# Fitting a nanobody to rat glutathione S-transferase alpha-1

The surface this nanobody covers lies on the C-terminal domain of rat glutathione S-transferase alpha-1. It is mostly helical, with a run of acidic side chains beside a hydrophobic patch, and it extends onto nearby loops.

The target sequence is: DMKERALIDMYTEGILDLTEMIMQLVICPPDQKEAKTALAKDRTKNRYLPAFEKVLKSHGQDYLVGNRLTRVDIHLLELLLYVEEFDASLLTSFPLLKAFKSRISSLPNVKKFLQPGSQRKLPV

The starting nanobody is: EVQLVESGGGLVQPGRSLTLSCAASGFTSDYYVAGWYRQAPGKQRELVAAISRETTTYADSVKGRFTISRDNAKNSIYLQMNSLRPEDTALYYCAAYSRLRRQLYWGQGTQVTVSS

Structure prediction before any mutation:
């Protein structure tokens, strides 16, 4: 439980780092946007997605930590939805993450969380 | 509902300072990207400063004079404007991008006029 909490925190920080890198492109000076976009794509493809793909591969389970739904799975789902909108081709090489995205988004309480107009309270 | 309400604009002499405030409400997360834009008469709206969780970004024309900050406890974004010049005269808008809503929101704007 203490180990699981530490993993959840660590993974959450990594997920939010990439999420922010992508989101800042919405509010970005035009002369910096091309360079920041290229950096975000590089970090998605070569650092963050490979790391999370490896986590899923290492235990073969449906969730990131503890073989159960936790808040970090919701954060990863949100990130993967942003990556898909940003550049869907970045997901091509990551079959476990693609399966994860589909699996988690199909859960009933997660589907309710994702609906337009939702208060976006975490279901876990 | 997400709302952004700016305040702190006004008429000031060149060289003086102003602080703009933007109260954000309706966000359910401490995590969003925000910024200040301005639009002078006859010109396009331009980004002045942006703030995210760990970084700030500034237009070259305001670097060293303006500082963006945020107070997550008050859910507010600030723009400290020092050494104001007549060319800083514009309608200043607060903008915020909600991660959870995946939408950019705008305030109504607050006028800053720098004149002798």
């Amino acid at each position: 439980d203490m180990k699981e909490r530490a993993l959840i925190d660590m993974y959450t920080e990594g997920i939010l780092d990439l999420t922010e890198m992508i989101m800042q492109l919405v509010i970005c000076p035009p002369d910096q946007k091309e360079a920041k976009t290229a950096l975000a794509k590089d970090r998605t493809k070569n650092r963050y997605l490979p790391a999370f793909e490896k986590v899923l591969k290492s235990h073969g389970q449906d969730y990131l930590v503890g073989n159960r739904l936790t808040r970090v799975d919701i954060h990863l789902l949100e990130l993967l939805l942003y990556v898909e909108e940003f550049d869907a081709s970045l997901l091509t090489s990551f079959p476990l993450l693609k399966a994860f995205k589909s699996r988690i988004s199909s859960l009933p309480n997660v589907k309710k969380f994702l609906q337009p107009g939702s208060q976006r309270k975490l279901p876990v | 509902e997400v709302q952004l309400v700016e305040s702190g604009g006004g008429l000031v002499q060149p060289g003086r300072s102003l602080t703009l405030s933007c109260a954000a409400s309706g966000f359910t997360s401490d995590y969003y990207v925000a910024g200040w834009y301005r639009q002078a008469p006859g010109k396009q709206r331009e980004l002045v400063a942006a703030i995210s969780r760990e970084t700030t970004t500034y237009a070259d024309s305001v670097k060293g004079r303006f500082t963006i900050s945020r107070d997550n406890a008050k859910n507010s974004i600030y723009l400290q404007m020092n050494s104001l010049r007549p060319e800083d005269t514009a309608l200043y808008y607060c903008a915020a991008y909600s991660r959870l809503r995946r939408q950019l929101y705008w305030g109504q704007g607050t006028q800053v006029t720098v004149s002798s």

Residues are numbered sequentially along each chain, without an antibody numbering scheme. Every structure and binding outcome here is a computer prediction rather than a measurement. Each variant is built on and compared with the best design so far, called the working design.

1. True or false: Tyr31→Val/Tyr32→Phe makes little difference to binding? True, predicted binding is about the same. In CDR1, neither tyrosine nor valine at position 31 makes a lasting contact. Tyr32 only grazes target Met23, whereas the less polar Phe32 rests against target Leu16, Thr19 and Met23. Any gain may be offset in CDR2, where Arg53 loses its salt bridge to target Glu20 and Glu54 approaches the like charges of target Glu13 and Glu20. The starting nanobody remains the working design.

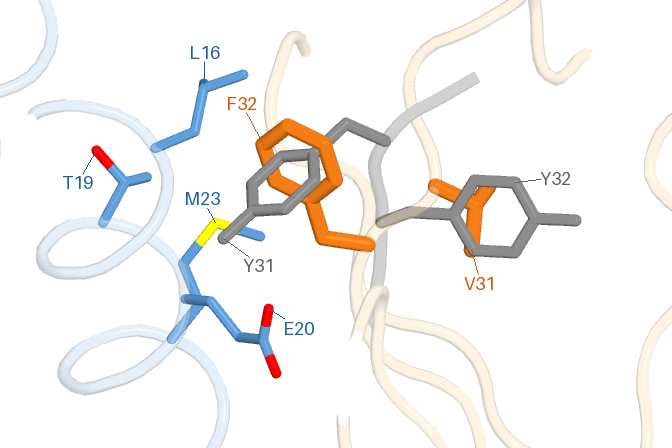
Tyr31→Val/Tyr32→Phe beside target Leu16, Thr19, Glu20 and Met23, with old side chains gray, new ones orange and target residues blue. In every panel, a dashed line is a polar contact in that particular model; the discussion ignores those that don't recur across predictions.

2. If the binder carried Arg102→Tyr, would it bind more strongly? No, predicted binding is far weaker. In CDR3, Arg102 lies against target Tyr82 and forms a salt bridge with target Glu85. Tyrosine lacks the positive charge for that pairing, a plausible cause, although the variant has no reliable modelled pose to inspect. Arg102 stays.

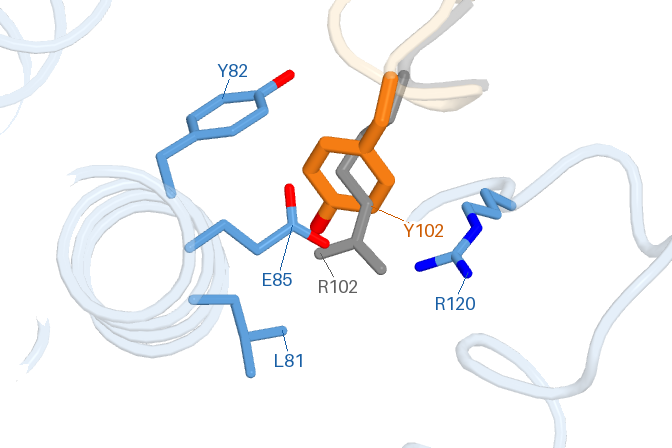
Arg102→Tyr with target Leu81, Tyr82, Glu85 and Arg120.

3. Does Arg53→Lys/Leu104→Arg bind more or less avidly than the working design? Far less avidly, by prediction. Binder Arg53 forms salt bridges with target Glu13, Asp17 and Glu20, while binder Leu104 covers target Val26 and Ile27. Lysine may span those acids less well, and arginine puts a charge where a hydrophobic side chain sat. The variant cannot be placed with confidence, and either replacement could be responsible. Both are dropped.

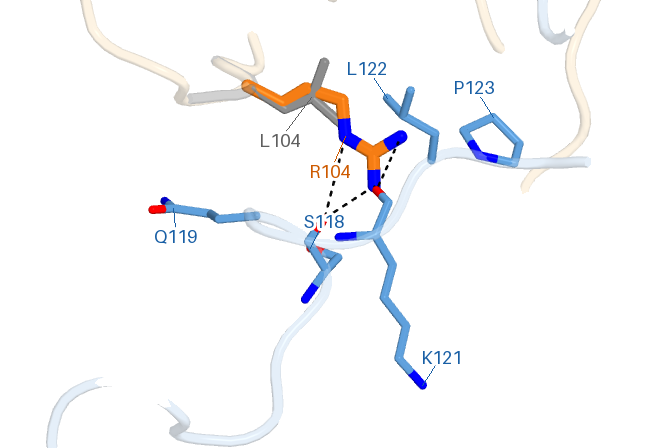
Leu104→Arg, with the old binder overlaid on the new pose, near target Ser118, Gln119, Lys121, Leu122 and Pro123.

4. Would Thr57→Asn hurt the binder's grip? No, the predicted grip improves. In CDR2, Thr57 touches target Pro29 and hydrogen-bonds to target Lys36, and asparagine keeps only the proline contact. Elsewhere, binder Tyr31 gains a hydrogen bond to target Glu20, while some packing on target Gln24 and Tyr82 is lost. These contacts do not clearly explain the gain. Asn57 joins the working design.

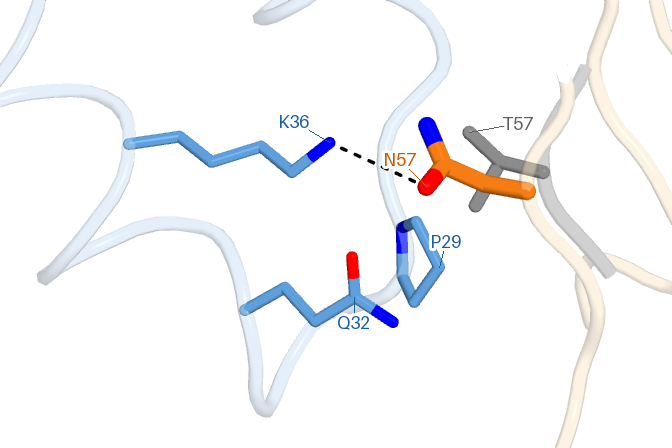
Thr57→Asn with target Pro29, Gln32 and Lys36.

5. Is Gly35→Met/Glu54→Trp an upgrade or a downgrade? A large predicted downgrade. Gly35 in CDR1 just brushes target Ile27, as Glu54 in CDR2 does target Glu20. Both replacements add bulk, and no convincing bound arrangement emerges. Crowding is a reasonable guess, but it cannot be pinned on either position. Neither is kept.

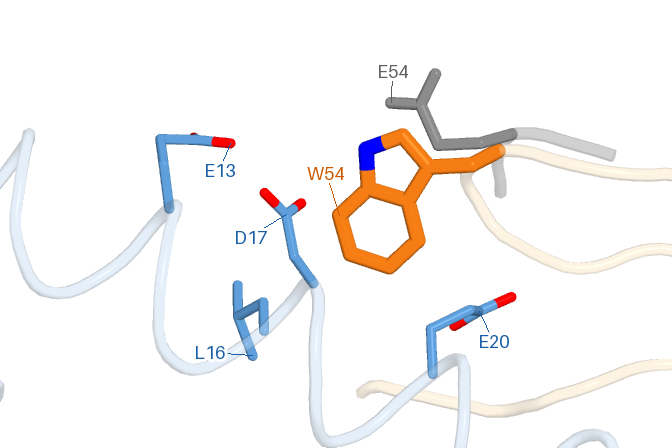
Glu54→Trp with target Glu13, Leu16, Asp17 and Glu20.

6. Would switching to Arg99→Phe/Leu100→Asp improve the binder? Yes, binding is predicted to improve. In CDR3, Arg99 contacts target Leu16, Thr19 and Met23 and forms a salt bridge with target Glu78. Phe99 gives up the charge and settles among target Thr19, Met23, Glu78 and Tyr82, a site that seems to suit an aromatic ring. Asp100 stays against target Arg120, whose charge it complements, but loses the backbone hydrogen bond that Leu100 made there. Their contributions cannot be separated, and both are carried forward.

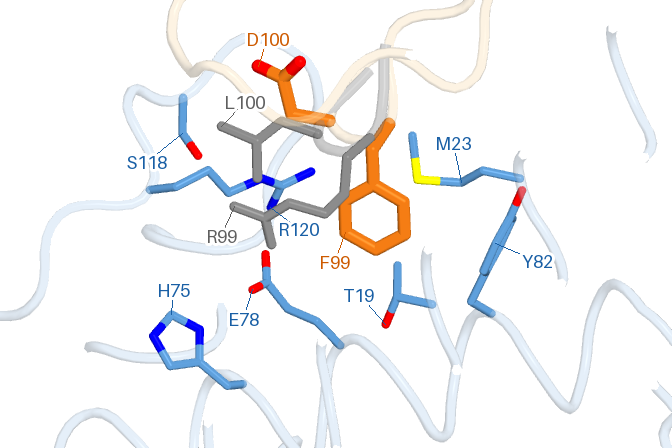
Arg99→Phe/Leu100→Asp with target Thr19, Met23, Glu78, Tyr82 and Arg120.

7. True or false: Tyr97→Phe/Phe99→Thr leaves binding nearly unchanged? False, predicted binding deteriorates sharply. In CDR3, Tyr97 lies on target Met23 and Val26, and Phe99 sits among target Thr19, Met23, Glu78 and Tyr82. The variant removes a hydroxyl from the first and the whole ring from the second. Lost packing could explain the drop, but there is no trustworthy pose, and the hydroxyl may matter too. The working design is unchanged.

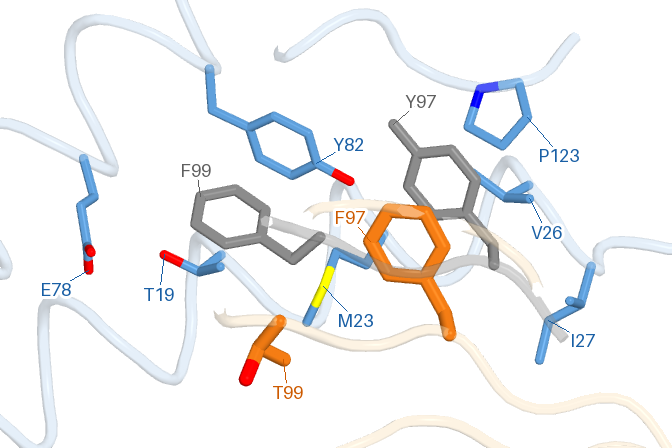
Tyr97→Phe/Phe99→Thr with target Thr19, Met23, Val26, Ile27, Glu78 and Tyr82.

8. With Val33→Thr, would binding get stronger? No, it is expected to stay about the same. Val33 in CDR1 touches target Met23, Gln24 and Ile27. Threonine has a similar branched shape and keeps the Met23 and Ile27 contacts, which may be why its hydroxyl is tolerated. Binder Tyr31 gains packing, while binder Asn57 loses a hydrogen bond to target Gln32. Val33 stays.

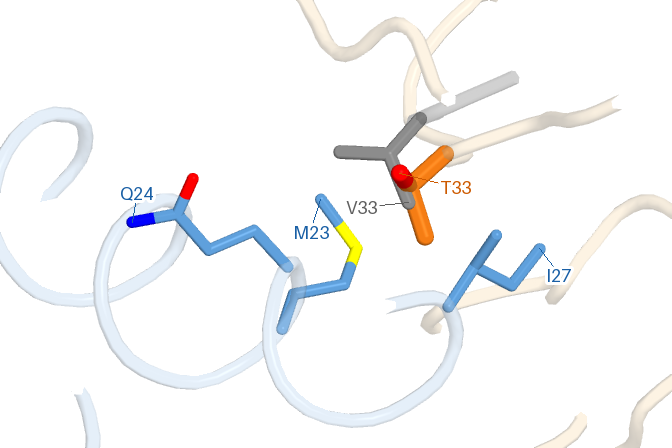
Val33→Thr with target Met23, Gln24 and Ile27.

9. Is Tyr31→Ile/Ser52→His a more or less avid binder than the working design? Much less avid, according to the prediction. Beforehand, binder Tyr31 leans on target Leu16, and Ser52 in CDR2 touches and hydrogen-bonds to target Gln24. Histidine may be too large for serine's place, or branched isoleucine may fit poorly at position 31. With no dependable pose, the cause stays open, and both are discarded.

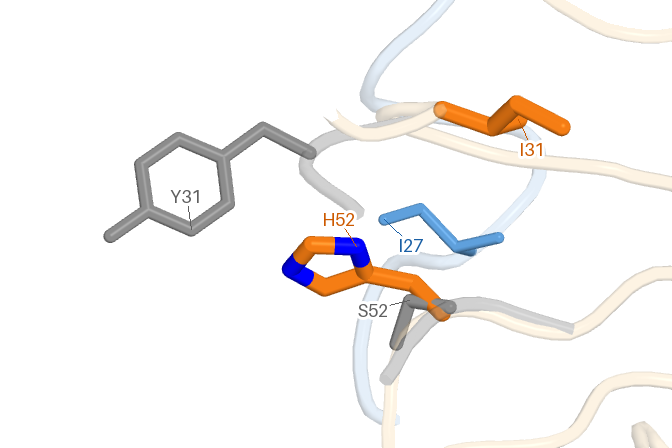
Tyr31→Ile/Ser52→His, with the old binder overlaid on the new pose, near target Ile27.

10. Would Asp30→Ser/Glu54→Lys loosen the binder's hold? No, the modelled hold tightens. Binder position 30 makes no stable contact before or after. Glu54 has none in the working design either, but Lys54 forms salt bridges with target Glu13 and Asp17. Binder Thr28 and Tyr31 also gain packing. Reversing a charge beside this acidic helix is the likeliest explanation, though Ser30 may contribute. Both enter the working design.

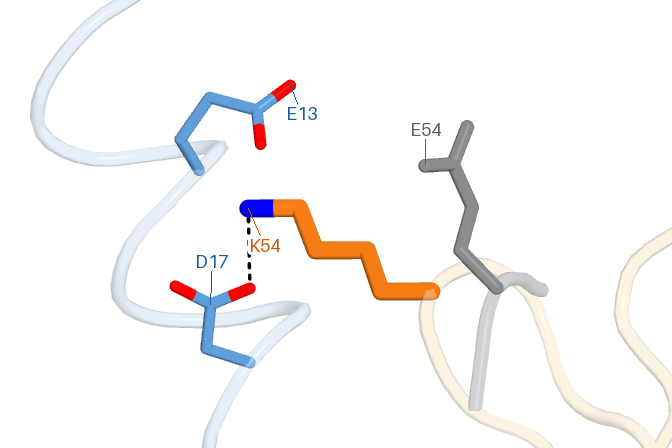
Glu54→Lys with target Glu13 and Asp17.

11. Is Ser52→Gly a step up or a step down? Neither, it is a predicted sideways move. Binder Ser52 now hydrogen-bonds to target Glu20, which glycine hardly reaches. Binder Arg53 also loses its salt bridge to that glutamate, but its neighbours Lys54 and Thr55 gain backbone hydrogen bonds to it. The loop appears to trade one way of holding Glu20 for another. The working design keeps serine.

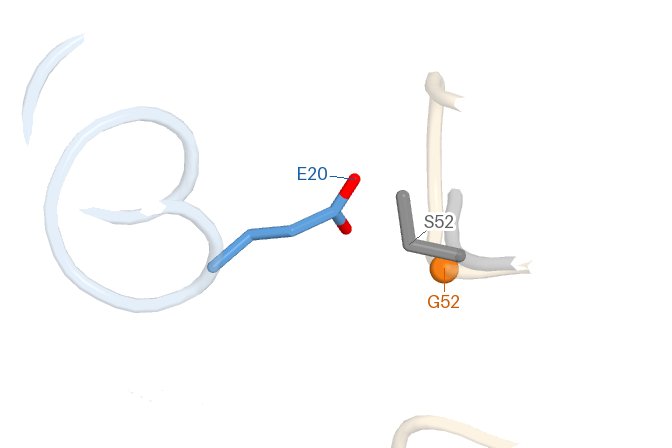
Ser52→Gly with target Glu20.

12. Would trading the working design for Ser30→Asp/Phe99→Arg improve binding? No, it is a predicted setback. Both replacements restore starting residues, and binder position 30 still has no lasting contact. Arg99 regains its salt bridge to target Glu78 and contacts target Tyr82, but it lacks the ring's packing on target Thr19 and Met23 and sits near the like charge of target Arg120. Those costs may outweigh the salt bridge, though an effect of Asp30 cannot be excluded. Ser30 and Phe99 stay.

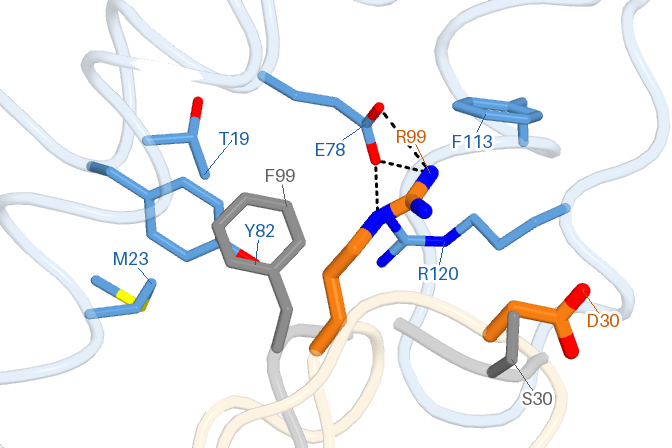
Ser30→Asp/Phe99→Arg with target Thr19, Met23, Glu78, Tyr82, Phe113 and Arg120.

13. True or false: Ser52→Gly/Gln103→Arg changes binding very little? True, computed binding holds steady. Gly52 again gives up serine's hydrogen bond to target Glu20, while binder Lys54 gains a backbone bond to that residue. Position 103 in CDR3 has no persistent contact as glutamine or arginine, so the added charge apparently finds no partner. Neither replacement is adopted.

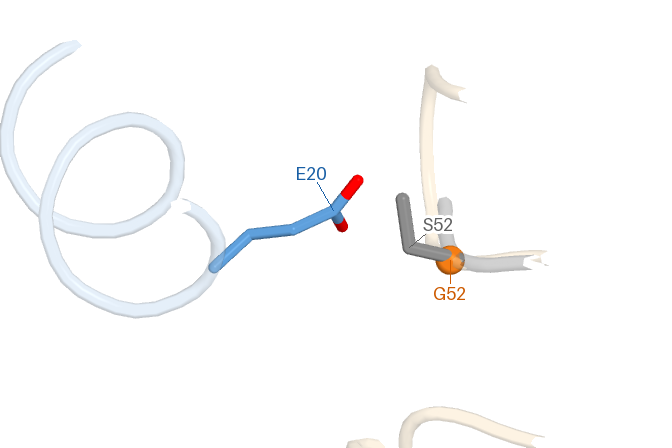
Ser52→Gly beside target Glu20.

14. If the binder carried Tyr31→Met/Ser52→Gly, would binding strengthen? Yes, it is predicted to strengthen. Met31 keeps tyrosine's packing on target Leu16, Thr19 and Met23 but no longer touches target Glu20. That glutamate loses its hydrogen bond from binder Ser52 and its salt bridge with binder Arg53, and gains a hydrogen bond from binder Thr55. Since Gly52 alone changes little, the gain points to Met31, at least alongside glycine. Its flexible, nonpolar side chain may follow the helix surface better than a rigid ring. Both are carried forward.

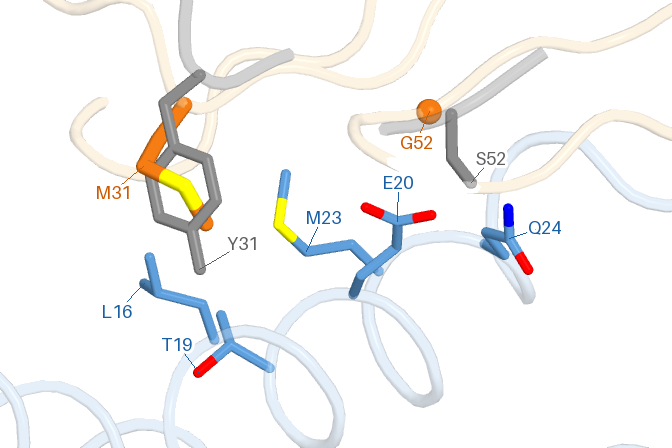
Tyr31→Met/Ser52→Gly with target Leu16, Thr19, Glu20, Met23 and Gln24.

15. Does Thr55→Ser/Tyr97→Leu bind more or less avidly than the working design? Less avidly, in the prediction. Ser55 keeps a hydrogen bond to target Glu20 and adds one to target Gln24, but loses threonine's backbone bond to Glu20. Leu97 touches target Met23 and Val26 just as tyrosine does, though perhaps over less surface. The contacts do not clearly account for the loss, and neither replacement is kept.

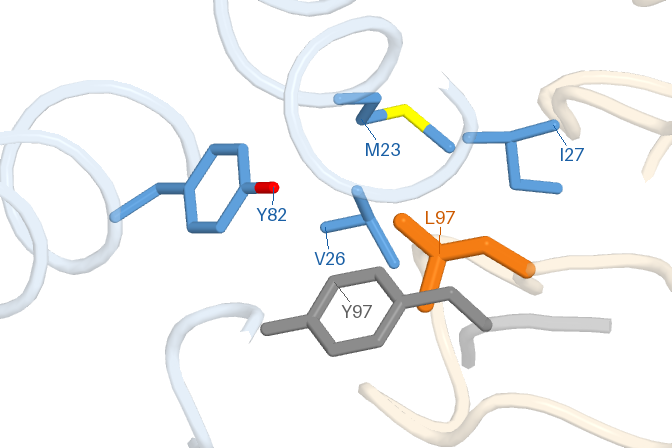
Tyr97→Leu with target Met23, Val26, Ile27 and Tyr82.

The best design overall is variant 14, which carries Asp30→Ser/Tyr31→Met/Ser52→Gly/Glu54→Lys/Thr57→Asn/Arg99→Phe/Leu100→Asp. It is predicted to bind far better than the starting nanobody, and its interface is modelled with confidence.

Its sequence is: EVQLVESGGGLVQPGRSLTLSCAASGFTSSMYVAGWYRQAPGKQRELVAAIGRKTTNYADSVKGRFTISRDNAKNSIYLQMNSLRPEDTALYYCAAYSFDRRQLYWGQGTQVTVSS

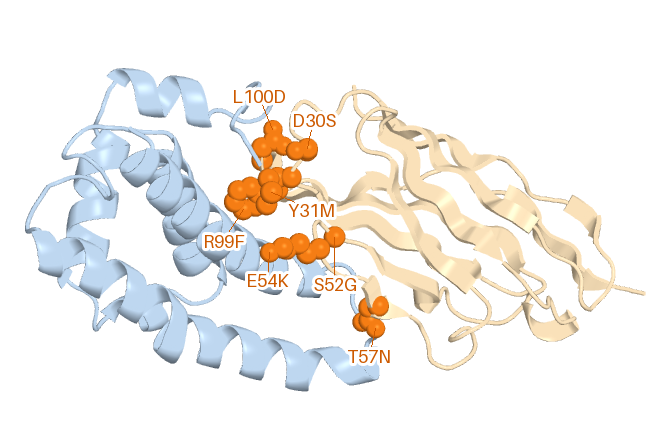
The final complex, with the target pale blue, the binder pale orange and side chains that differ from the start as orange spheres.

What does this target want from a binder? The predictions favor hydrophobic cover over its Leu16, Met23, Val26 and Ile27, supplied by binder Met31, Val33, Tyr97 and Leu104 together with framework Tyr37 and Leu47. They also favor designs with an aromatic ring at binder position 99, between target Met23 and Tyr82.

Around that patch, the preferred designs meet acids with positive charge: binder Arg53 and Lys54 pair with target Glu13 and Asp17, and binder Arg102 with target Glu85. Small polar side chains add hydrogen bonds, from binder Thr55 to target Glu20 and from binder Asn57 to target Gln32.

The clearest replacement to avoid is Arg102→Tyr. Paired replacements, where blame is less certain, also argue against bulky residues at binder positions 35 and 52, tryptophan at 54, lysine at 53, a charge at 104, and giving up Tyr97 or Phe99.